User: What surface of the target does this minibinder cover?

The target is epoxyqueuosine reductase from Bacillota: MENYIRDLIVSYINTYSELKQTSTVWQGPIISFASADDSLFNTLKEVVGPNHALPTDFLKNAQSVISYFIPFVKNTVISNIEGVQSSREWALAYIETNNLILDLNNFVQNKLNEQGYCAIPGIHNFDKEKLISDWSQRHVAFIAGLGNFGLNNMLITEKGCCGRIGSIVTDLELLPTLRSNRENCLYKYNGRCKKCVDRCVTSALTETAFKRFTCHEMCLVNAEVFKELGHADVCGKCLVNLPCSFINPTSKLP

The starting binder is: MSVDRNDPAFQAEVERLIDQLFAAVFPPDSPARQRWRRRRGTGAPMSEAELEAYVLDALLEAFDSDNPDNMNPDNPNSLYAILDRLSDLWRGR

Structure prediction before any mutation:
Amino acid sequence: MENYIRDLIVSYINTYSELKQTSTVWQGPIISFASADDSLFNTLKEVVGPNHALPTDFLKNAQSVISYFIPFVKNTVISNIEGVQSSREWALAYIETNNLILDLNNFVQNKLNEQGYCAIPGIHNFDKEKLISDWSQRHVAFIAGLGNFGLNNMLITEKGCCGRIGSIVTDLELLPTLRSNRENCLYKYNGRCKKCVDRCVTSALTETAFKRFTCHEMCLVNAEVFKELGHADVCGKCLVNLPCSFINPTSKLP
Amino acid sequence: MSVDRNDPAFQAEVERLIDQLFAAVFPPDSPARQRWRRRRGTGAPMSEAELEAYVLDALLEAFDSDNPDNMNPDNPNSLYAILDRLSDLWRGR
Repeated sequence: MENYIRDLIVSYINTYSELKQTSTVWQGPIISFASADDSLFNTLKEVVGPNHALPTDFLKNAQSVISYFIPFVKNTVISNIEGVQSSREWALAYIETNNLILDLNNFVQNKLNEQGYCAIPGIHNFDKEKLISDWSQRHVAFIAGLGNFGLNNMLITEKGCCGRIGSIVTDLELLPTLRSNRENCLYKYNGRCKKCVDRCVTSALTETAFKRFTCHEMCLVNAEVFKELGHADVCGKCLVNLPCSFINPTSKLP
Repeated sequence: MSVDRNDPAFQAEVERLIDQLFAAVFPPDSPARQRWRRRRGTGAPMSEAELEAYVLDALLEAFDSDNPDNMNPDNPNSLYAILDRLSDLWRGR
């Protein structure tokens, strides 16, 4: 069943750009699984916020959480290197990937229903005043062993950090992905990298702190610039042109 | 798998890959390449800690270079492709 789920997600993403005639093109995804009973889900109310959900809040008989990372193609990432504002391509990728995630979750839900299982998309409510999610895709992905956090607070997967994360809660029992003990971020591994700090255009990101509200103000500026495309409150400067943008950089060390 | 890291042929291939790695990311007359040439000239065998330091130096330099193809894993001469060959050699794969 694990390979069936992986093949569904891979095949859907590989055909989506042509199917929907999107401007954005994606690389092949990475998929991982958590047990719905993983004790780390209980910690997210303290780590993320008091309203953070459990898998059982989506589905009473939840057995597994499917988590996936969808990397952007290199040209989208490269387009966002220069300047202070997000590139048009980065903003459009955010919007079109939101649609991809919604459509993919619905597709996987329908396929699981045909097999006699329930599946609920991992959708969250975001508190715009406190900037807190009730279902953090990145923290869920960490629990599912998809990757671990960089200094930039993004999840670094085996395909880097330049992409988007989605999730699905199901009563299908799937073998959990083992979490690695090795840090993916070079800074967290040996202190040698702070390129994401250097790339932050607002100085919201430092070695020791992240000014979430300062970062969010830039995201709102970009959203206004690209409002004709849709809603794109994004920045992305601290994800691009890094050792961790496309790969897990500690996997390249001896 | 056991690797004989004292084998002169093994050490020569490690040095060749480090040369390729530094040529991909550092300017020819840069202090980093001059230091590497001097280190290579000593003939001392490469330690794991030293290799890690060279790989890290190249990883960090790649994003200051004019060559965006260094991030292309499908190019056999890219930074990522050279790093994969070096890792496979060092680990006996």

Expert: It covers a patch of helices and loops that includes the target's C-terminal tail. The target's positively charged Arg192, Lys195 and Lys252 pair with binder Asp57, Asp64 and Asp84, respectively. Hydrophobic target residues, including Leu242, Pro243, Phe246 and Leu253, meet the binder's third and fourth helices and the loop between them.

The structures and binding effects here all come from a structure prediction model, so they are presumably sensible estimates, but none is measured.

User: The first trial changes binder leucine 56 to aspartate, aspartate 57 to arginine and phenylalanine 63 to methionine. What happens?

Expert: Predicted affinity decreases sharply, and the binder has no reliable placement. Originally, these third-helix residues all touch the target: Leu56 at Leu186 and Arg192, Asp57 at Arg192, and Phe63 at Asn241, Leu242 and Pro243. Arg57 may turn a salt bridge into repulsion, though the swaps cannot be separated. The starting sequence remains the working design, on which the next trial builds.

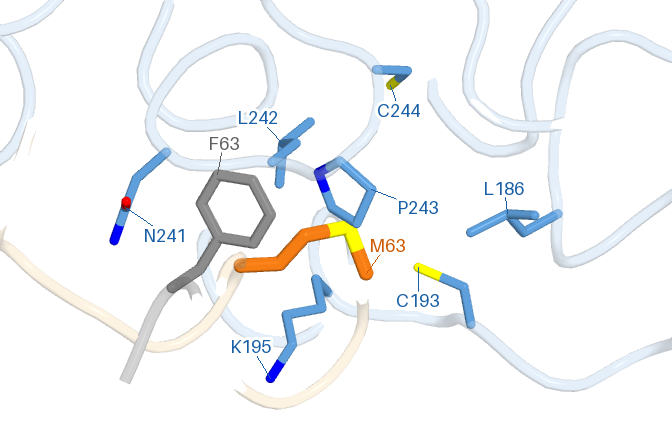
Phenylalanine 63 to methionine is overlaid on the earlier pose, old side chain gray and new orange, with target residues including Asn241, Leu242 and Pro243 in blue. Dashes in these pictures mark polar contacts in a single prediction; the text goes by what most predictions agree on, which may be fewer bonds.

User: What about glutamate 52 to valine, leucine 59 to isoleucine and tryptophan 90 to tyrosine?

Expert: Predicted affinity decreases, so these are dropped. In the third helix, Val52 keeps target Pro254 but loses Leu253, while Ile59 settles against Pro243, which leucine only grazes. In the fourth, Tyr90 still meets Pro254. Smaller side chains at 52 and 90 may cover the target's tail less well.

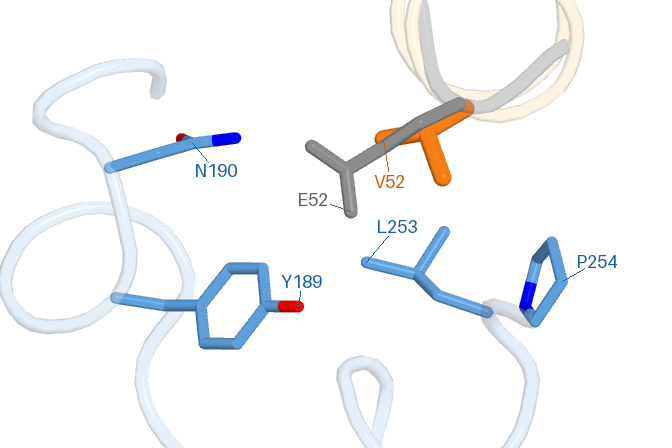
Glutamate 52 to valine appears with target Tyr189, Asn190, Leu253 and Pro254.

User: And leucine 51 to phenylalanine, methionine 71 to arginine and leucine 83 to asparagine?

Expert: There is a large decrease in predicted affinity, with no dependable pose. Binder Leu51, Met71 and Leu83 normally rest against target Pro254, Phe246 and Lys252, respectively. Adding bulk at the first and polarity at the others plausibly disturbs packing across the interface.

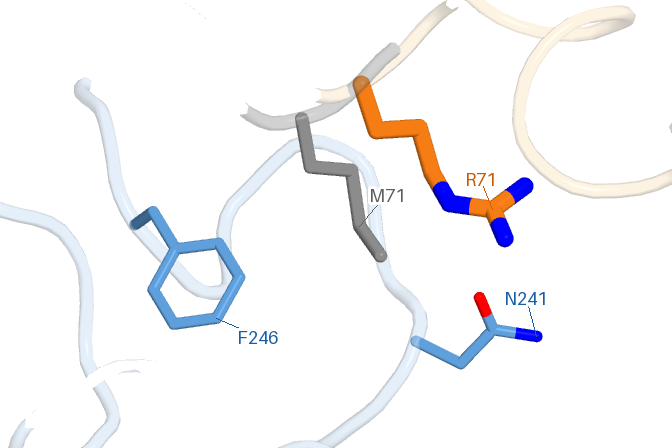
Methionine 71 to arginine is shown with target Asn241 and Phe246.

User: How do isoleucine 18 to methionine, glutamine 34 to arginine and proline 73 to tyrosine fare?

Expert: Predicted affinity is essentially unchanged, and the swaps are not kept. Positions 18 and 34, in the first two helices, make no lasting target contact. In the loop, Pro73 only brushes target Lys74, whereas Tyr73 lies against Phe246. An added contact need not bring a net gain.

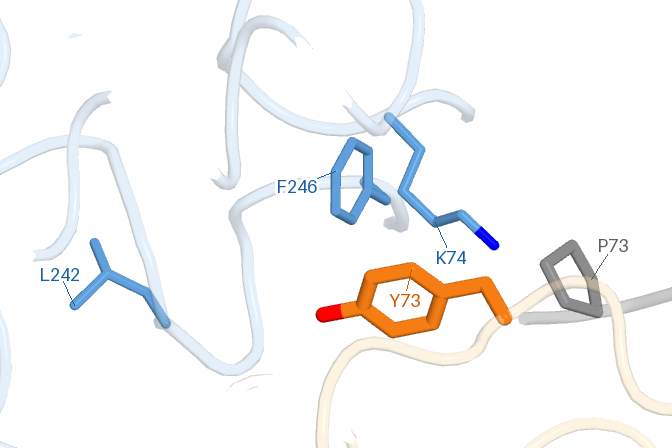
Proline 73 to tyrosine appears with target Lys74, Leu242 and Phe246.

User: What follows from leucine 51 to isoleucine, glutamate 52 to proline and arginine 91 to lysine?

Expert: Predicted affinity decreases steeply, and the pose becomes uncertain. All three original residues hold the target's tail, Arg91 through a hydrogen bond to the Leu253 backbone. Proline lacks the backbone hydrogen that a helix relies on, so distortion of the third helix is one plausible cause.

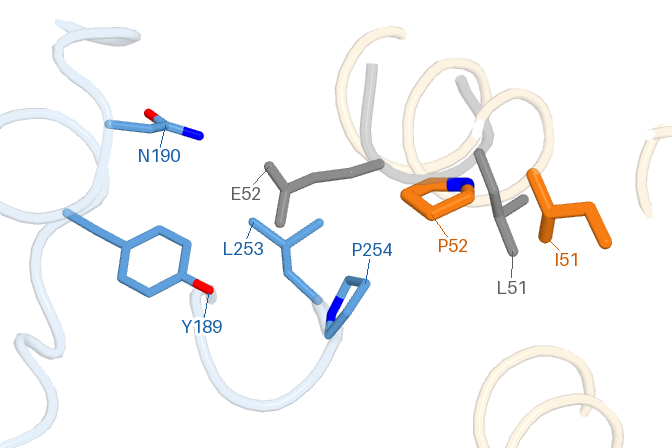
Glutamate 52 to proline and leucine 51 to isoleucine are drawn with target Tyr189, Asn190, Leu253 and Pro254.

User: What about glutamate 52 to leucine, proline 73 to glutamine and tryptophan 90 to isoleucine?

Expert: Predicted affinity decreases greatly. Binder Glu52 and Trp90 both lie against target Pro254, and replacing them may loosen that end of the interface. Without a trustworthy pose, the new contacts are unknown.

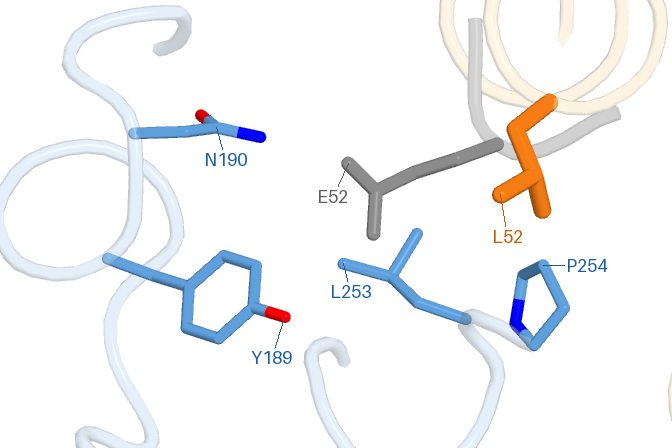
Glutamate 52 to leucine is overlaid on the earlier pose beside target Tyr189, Asn190, Leu253 and Pro254.

User: And valine 55 to isoleucine with leucine 56 to aspartate?

Expert: Predicted affinity holds about level, so the working design stays. In the third helix, Ile55 reaches target Lys252 as well as Leu253. Asp56 gains a hydrogen bond to Asn190 and a salt bridge to Arg192 but gives up Leu186. The polar gains may simply offset lost hydrophobic packing.

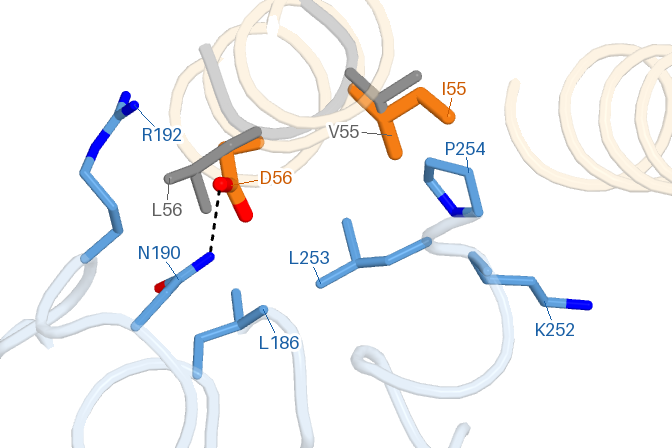
Leucine 56 to aspartate and valine 55 to isoleucine appear with target Leu186, Asn190, Arg192, Lys252 and Leu253.

User: What comes of leucine 56 to glutamate, asparagine 70 to tryptophan and proline 73 to leucine?

Expert: Predicted affinity increases, and all three swaps enter the working design. Glu56 bonds with target Asn190 and Arg192 as aspartate does, but this longer side chain also retains Leu186. In the loop, Trp70 lies against target Phe246, where Asn70 has no stable contact, and Leu73 only skims target Lys74, as proline does. Glu56 and Trp70 are both plausible contributors, but neither is tested alone.

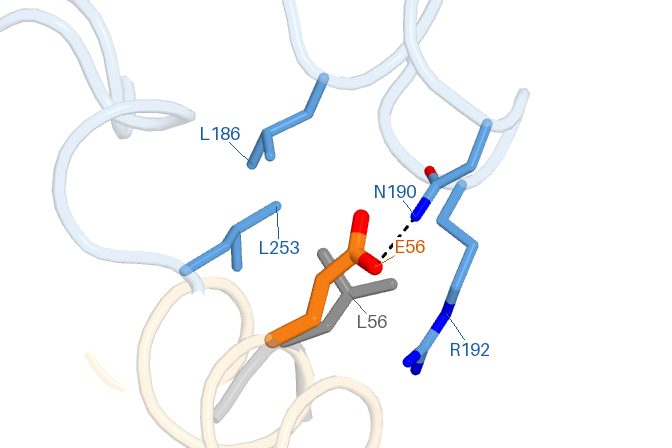
Leucine 56 to glutamate is shown with target Leu186, Asn190, Arg192 and Leu253.

User: How about phenylalanine 63 to leucine with tryptophan 70 to tyrosine?

Expert: This pair decreases predicted affinity and is set aside. Leu63 keeps the same target neighbours, Lys195, Asn241, Leu242 and Pro243, while Tyr70 loses hold of Phe246. That suggests the larger tryptophan ring matters, though leucine may also fill its site less fully.

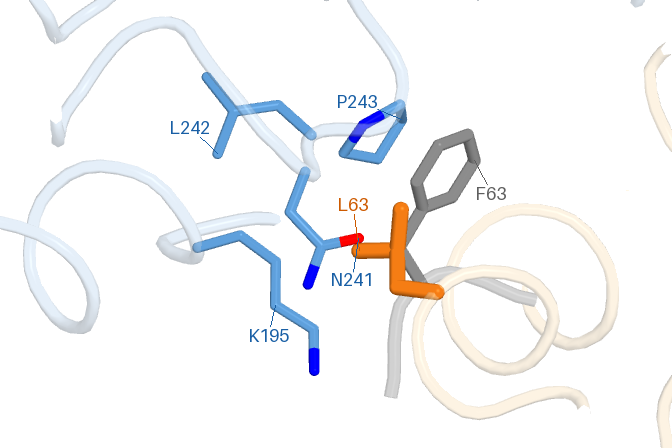
Phenylalanine 63 to leucine appears with target Lys195, Asn241, Leu242 and Pro243.

User: And valine 14 to alanine with arginine 37 to alanine?

Expert: Predicted affinity increases, so both join the working design. These positions, in the first and second helices, have no persistent target contact before or after. Elsewhere, binder Ser87 and Trp90 gain hydrogen bonds to the backbones of target Ser251 and Lys252, respectively. Trp90 also meets Leu253, while binder Leu51 leaves Pro254. The helices may settle differently, but local contacts do not explain the gain.

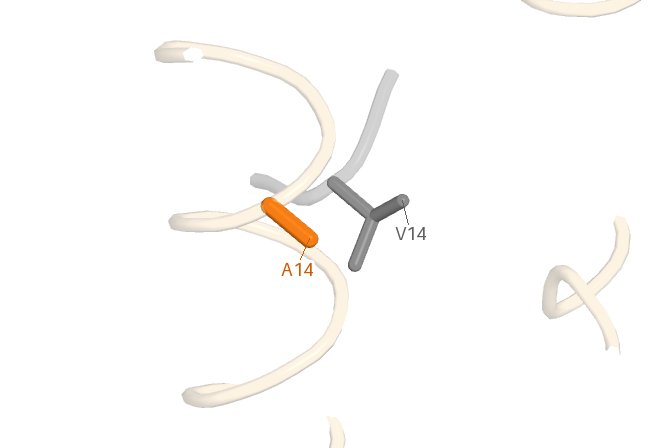
Valine 14 to alanine is shown with no target residue near enough to draw.

User: What happens with aspartate 84 to glutamate and arginine 91 to asparagine?

Expert: Predicted affinity decreases sharply. Both fourth-helix positions let go of the target: 84 loses its salt bridge to Lys252, and 91 its hydrogen bonds to the Ser251 and Leu253 backbones. The bonds from binder Ser87 and Trp90 vanish too. Arg91 sits near the like-charged target Arg182, but its reach may outweigh that cost.

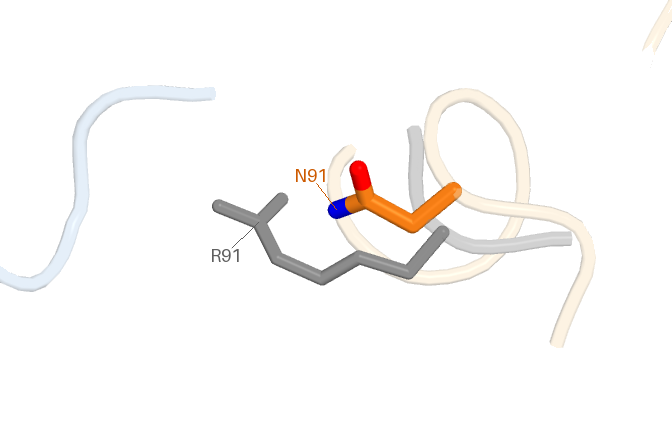
Arginine 91 to asparagine is shown with the old binder laid onto the new pose and no target residue close enough to draw.

User: What about serine 78 to glutamate with arginine 91 to asparagine?

Expert: Again the decrease in predicted affinity is large. Binder loop position 78 has no steady contact either way, while the shorter Asn91 loses the tail's backbone, as do the hydrogen bonds from Ser87 and Trp90. With Asp84 intact, suspicion falls on Asn91, though Glu78 could contribute.

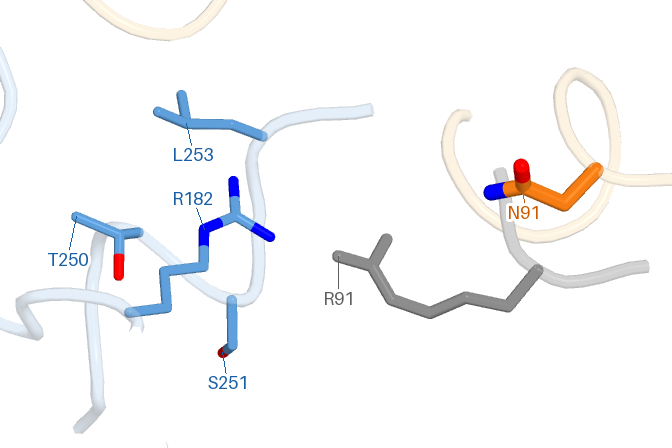
Arginine 91 to asparagine appears with target Arg182, Thr250, Ser251 and Leu253.

User: And phenylalanine 26 to glycine with aspartate 84 to glutamate?

Expert: Predicted affinity decreases heavily, which the contacts hardly explain. Glu84 keeps the salt bridge to target Lys252, although binder Ser87 loses its bond to Ser251. Loop position 26 stays off the target, so glycine there might instead loosen the binder's own fold.

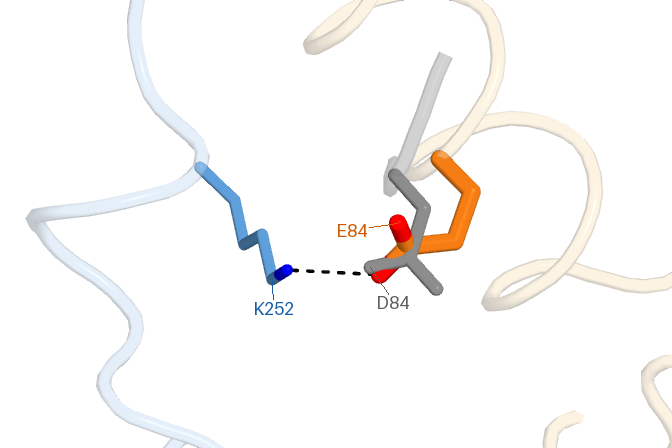
Aspartate 84 to glutamate is drawn with target Lys252.

User: How do phenylalanine 63 to lysine and leucine 83 to isoleucine fare?

Expert: They greatly decrease predicted affinity, and the pose shifts. Ile83 still touches target Lys252, but Lys63 abandons the ring's packing site and only grazes Asn241. Binder Asp64 also loses its salt bridge to Lys195. A positive charge probably suits this partly hydrophobic site beside a target lysine poorly.

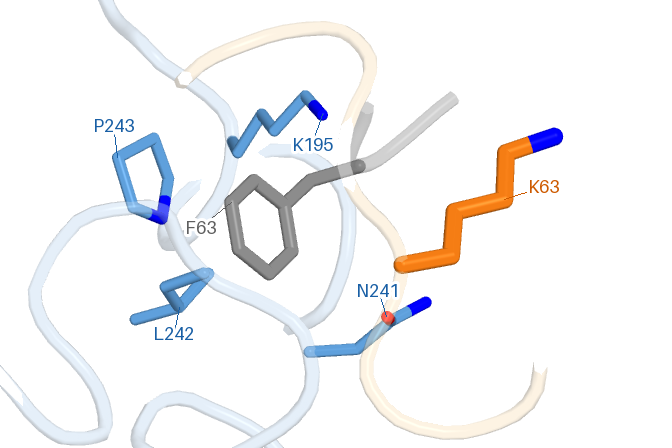
Phenylalanine 63 to lysine appears with target Lys195, Asn241, Leu242 and Pro243.

User: What about glutamate 56 to tryptophan with aspartate 66 to histidine?

Expert: Predicted affinity decreases steeply, leaving no credible pose. Loop residue Asp66 has no regular target partner, but Glu56 bonds with target Asn190 and Arg192. Tryptophan cannot supply that salt bridge and may crowd the site.

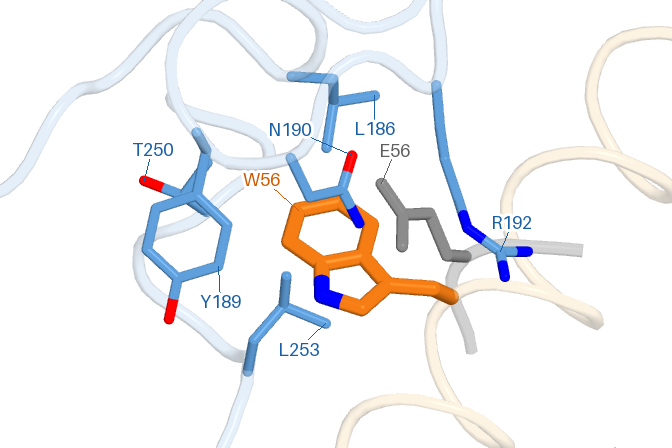
Glutamate 56 to tryptophan is shown with target residues including Leu186, Asn190 and Arg192.

User: And proline 27 to alanine, aspartate 84 to glutamate and arginine 91 to asparagine?

Expert: A large decrease in predicted affinity leaves the working design as it is. Loop position 27 remains off the interface, while Glu84 and Asn91 lose their target contacts and binder Ser87 and Trp90 lose their hydrogen bonds. This again suggests that the fourth helix's grip on the tail matters.

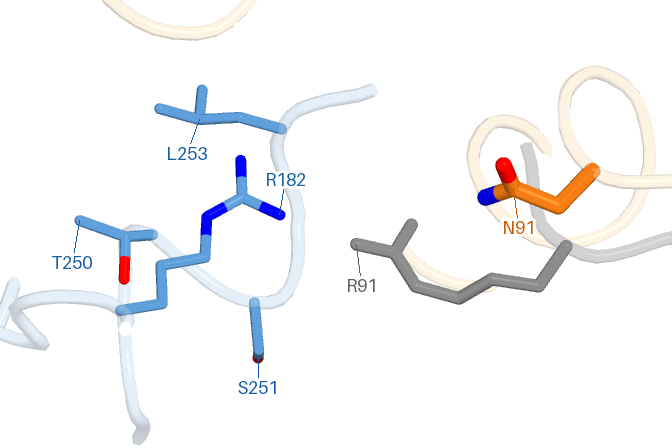
Arginine 91 to asparagine is drawn beside target Arg182, Thr250, Ser251 and Leu253.

User: Which design is best overall?

Expert: It carries valine 14 to alanine, arginine 37 to alanine, leucine 56 to glutamate, asparagine 70 to tryptophan and proline 73 to leucine. Predicted affinity increases greatly over the start, and the interface is modelled with confidence.

Its sequence is: MSVDRNDPAFQAEAERLIDQLFAAVFPPDSPARQRWARRRGTGAPMSEAELEAYVEDALLEAFDSDNPDWMNLDNPNSLYAILDRLSDLWRGR

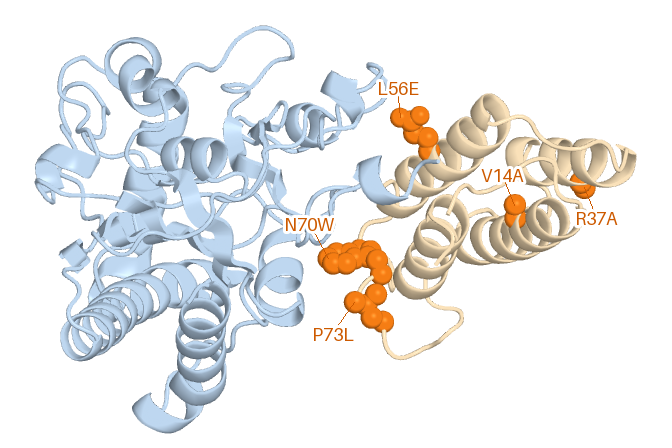
The whole complex shows the target in pale blue and the binder in pale orange, with side chains that differ from the start as orange spheres.

User: What does this target want from a binder?

Expert: The predictions favor acidic side chains facing its positive ones: binder Glu56 and Asp57 at Arg192, Asp64 at Lys195, and Asp84 at Lys252. They favor large aromatics on its hydrophobic loop, with binder Phe63 against Leu242 and Pro243, and Trp70 joining Met71 at Phe246. Along the tail, they favor packing by binder Glu52 and Trp90, plus hydrogen bonds from Ser87, Trp90 and Arg91 to the target backbone. Alanines at binder 14 and 37 help as a pair, apparently indirectly.

Because the swaps come in groups, the warnings are inferences. The predictions disfavor positive charge at binder 57 or 63, a bulky ring at 56, proline at 52, polar replacements at 71 and 83, and shorter side chains at 90 and 91.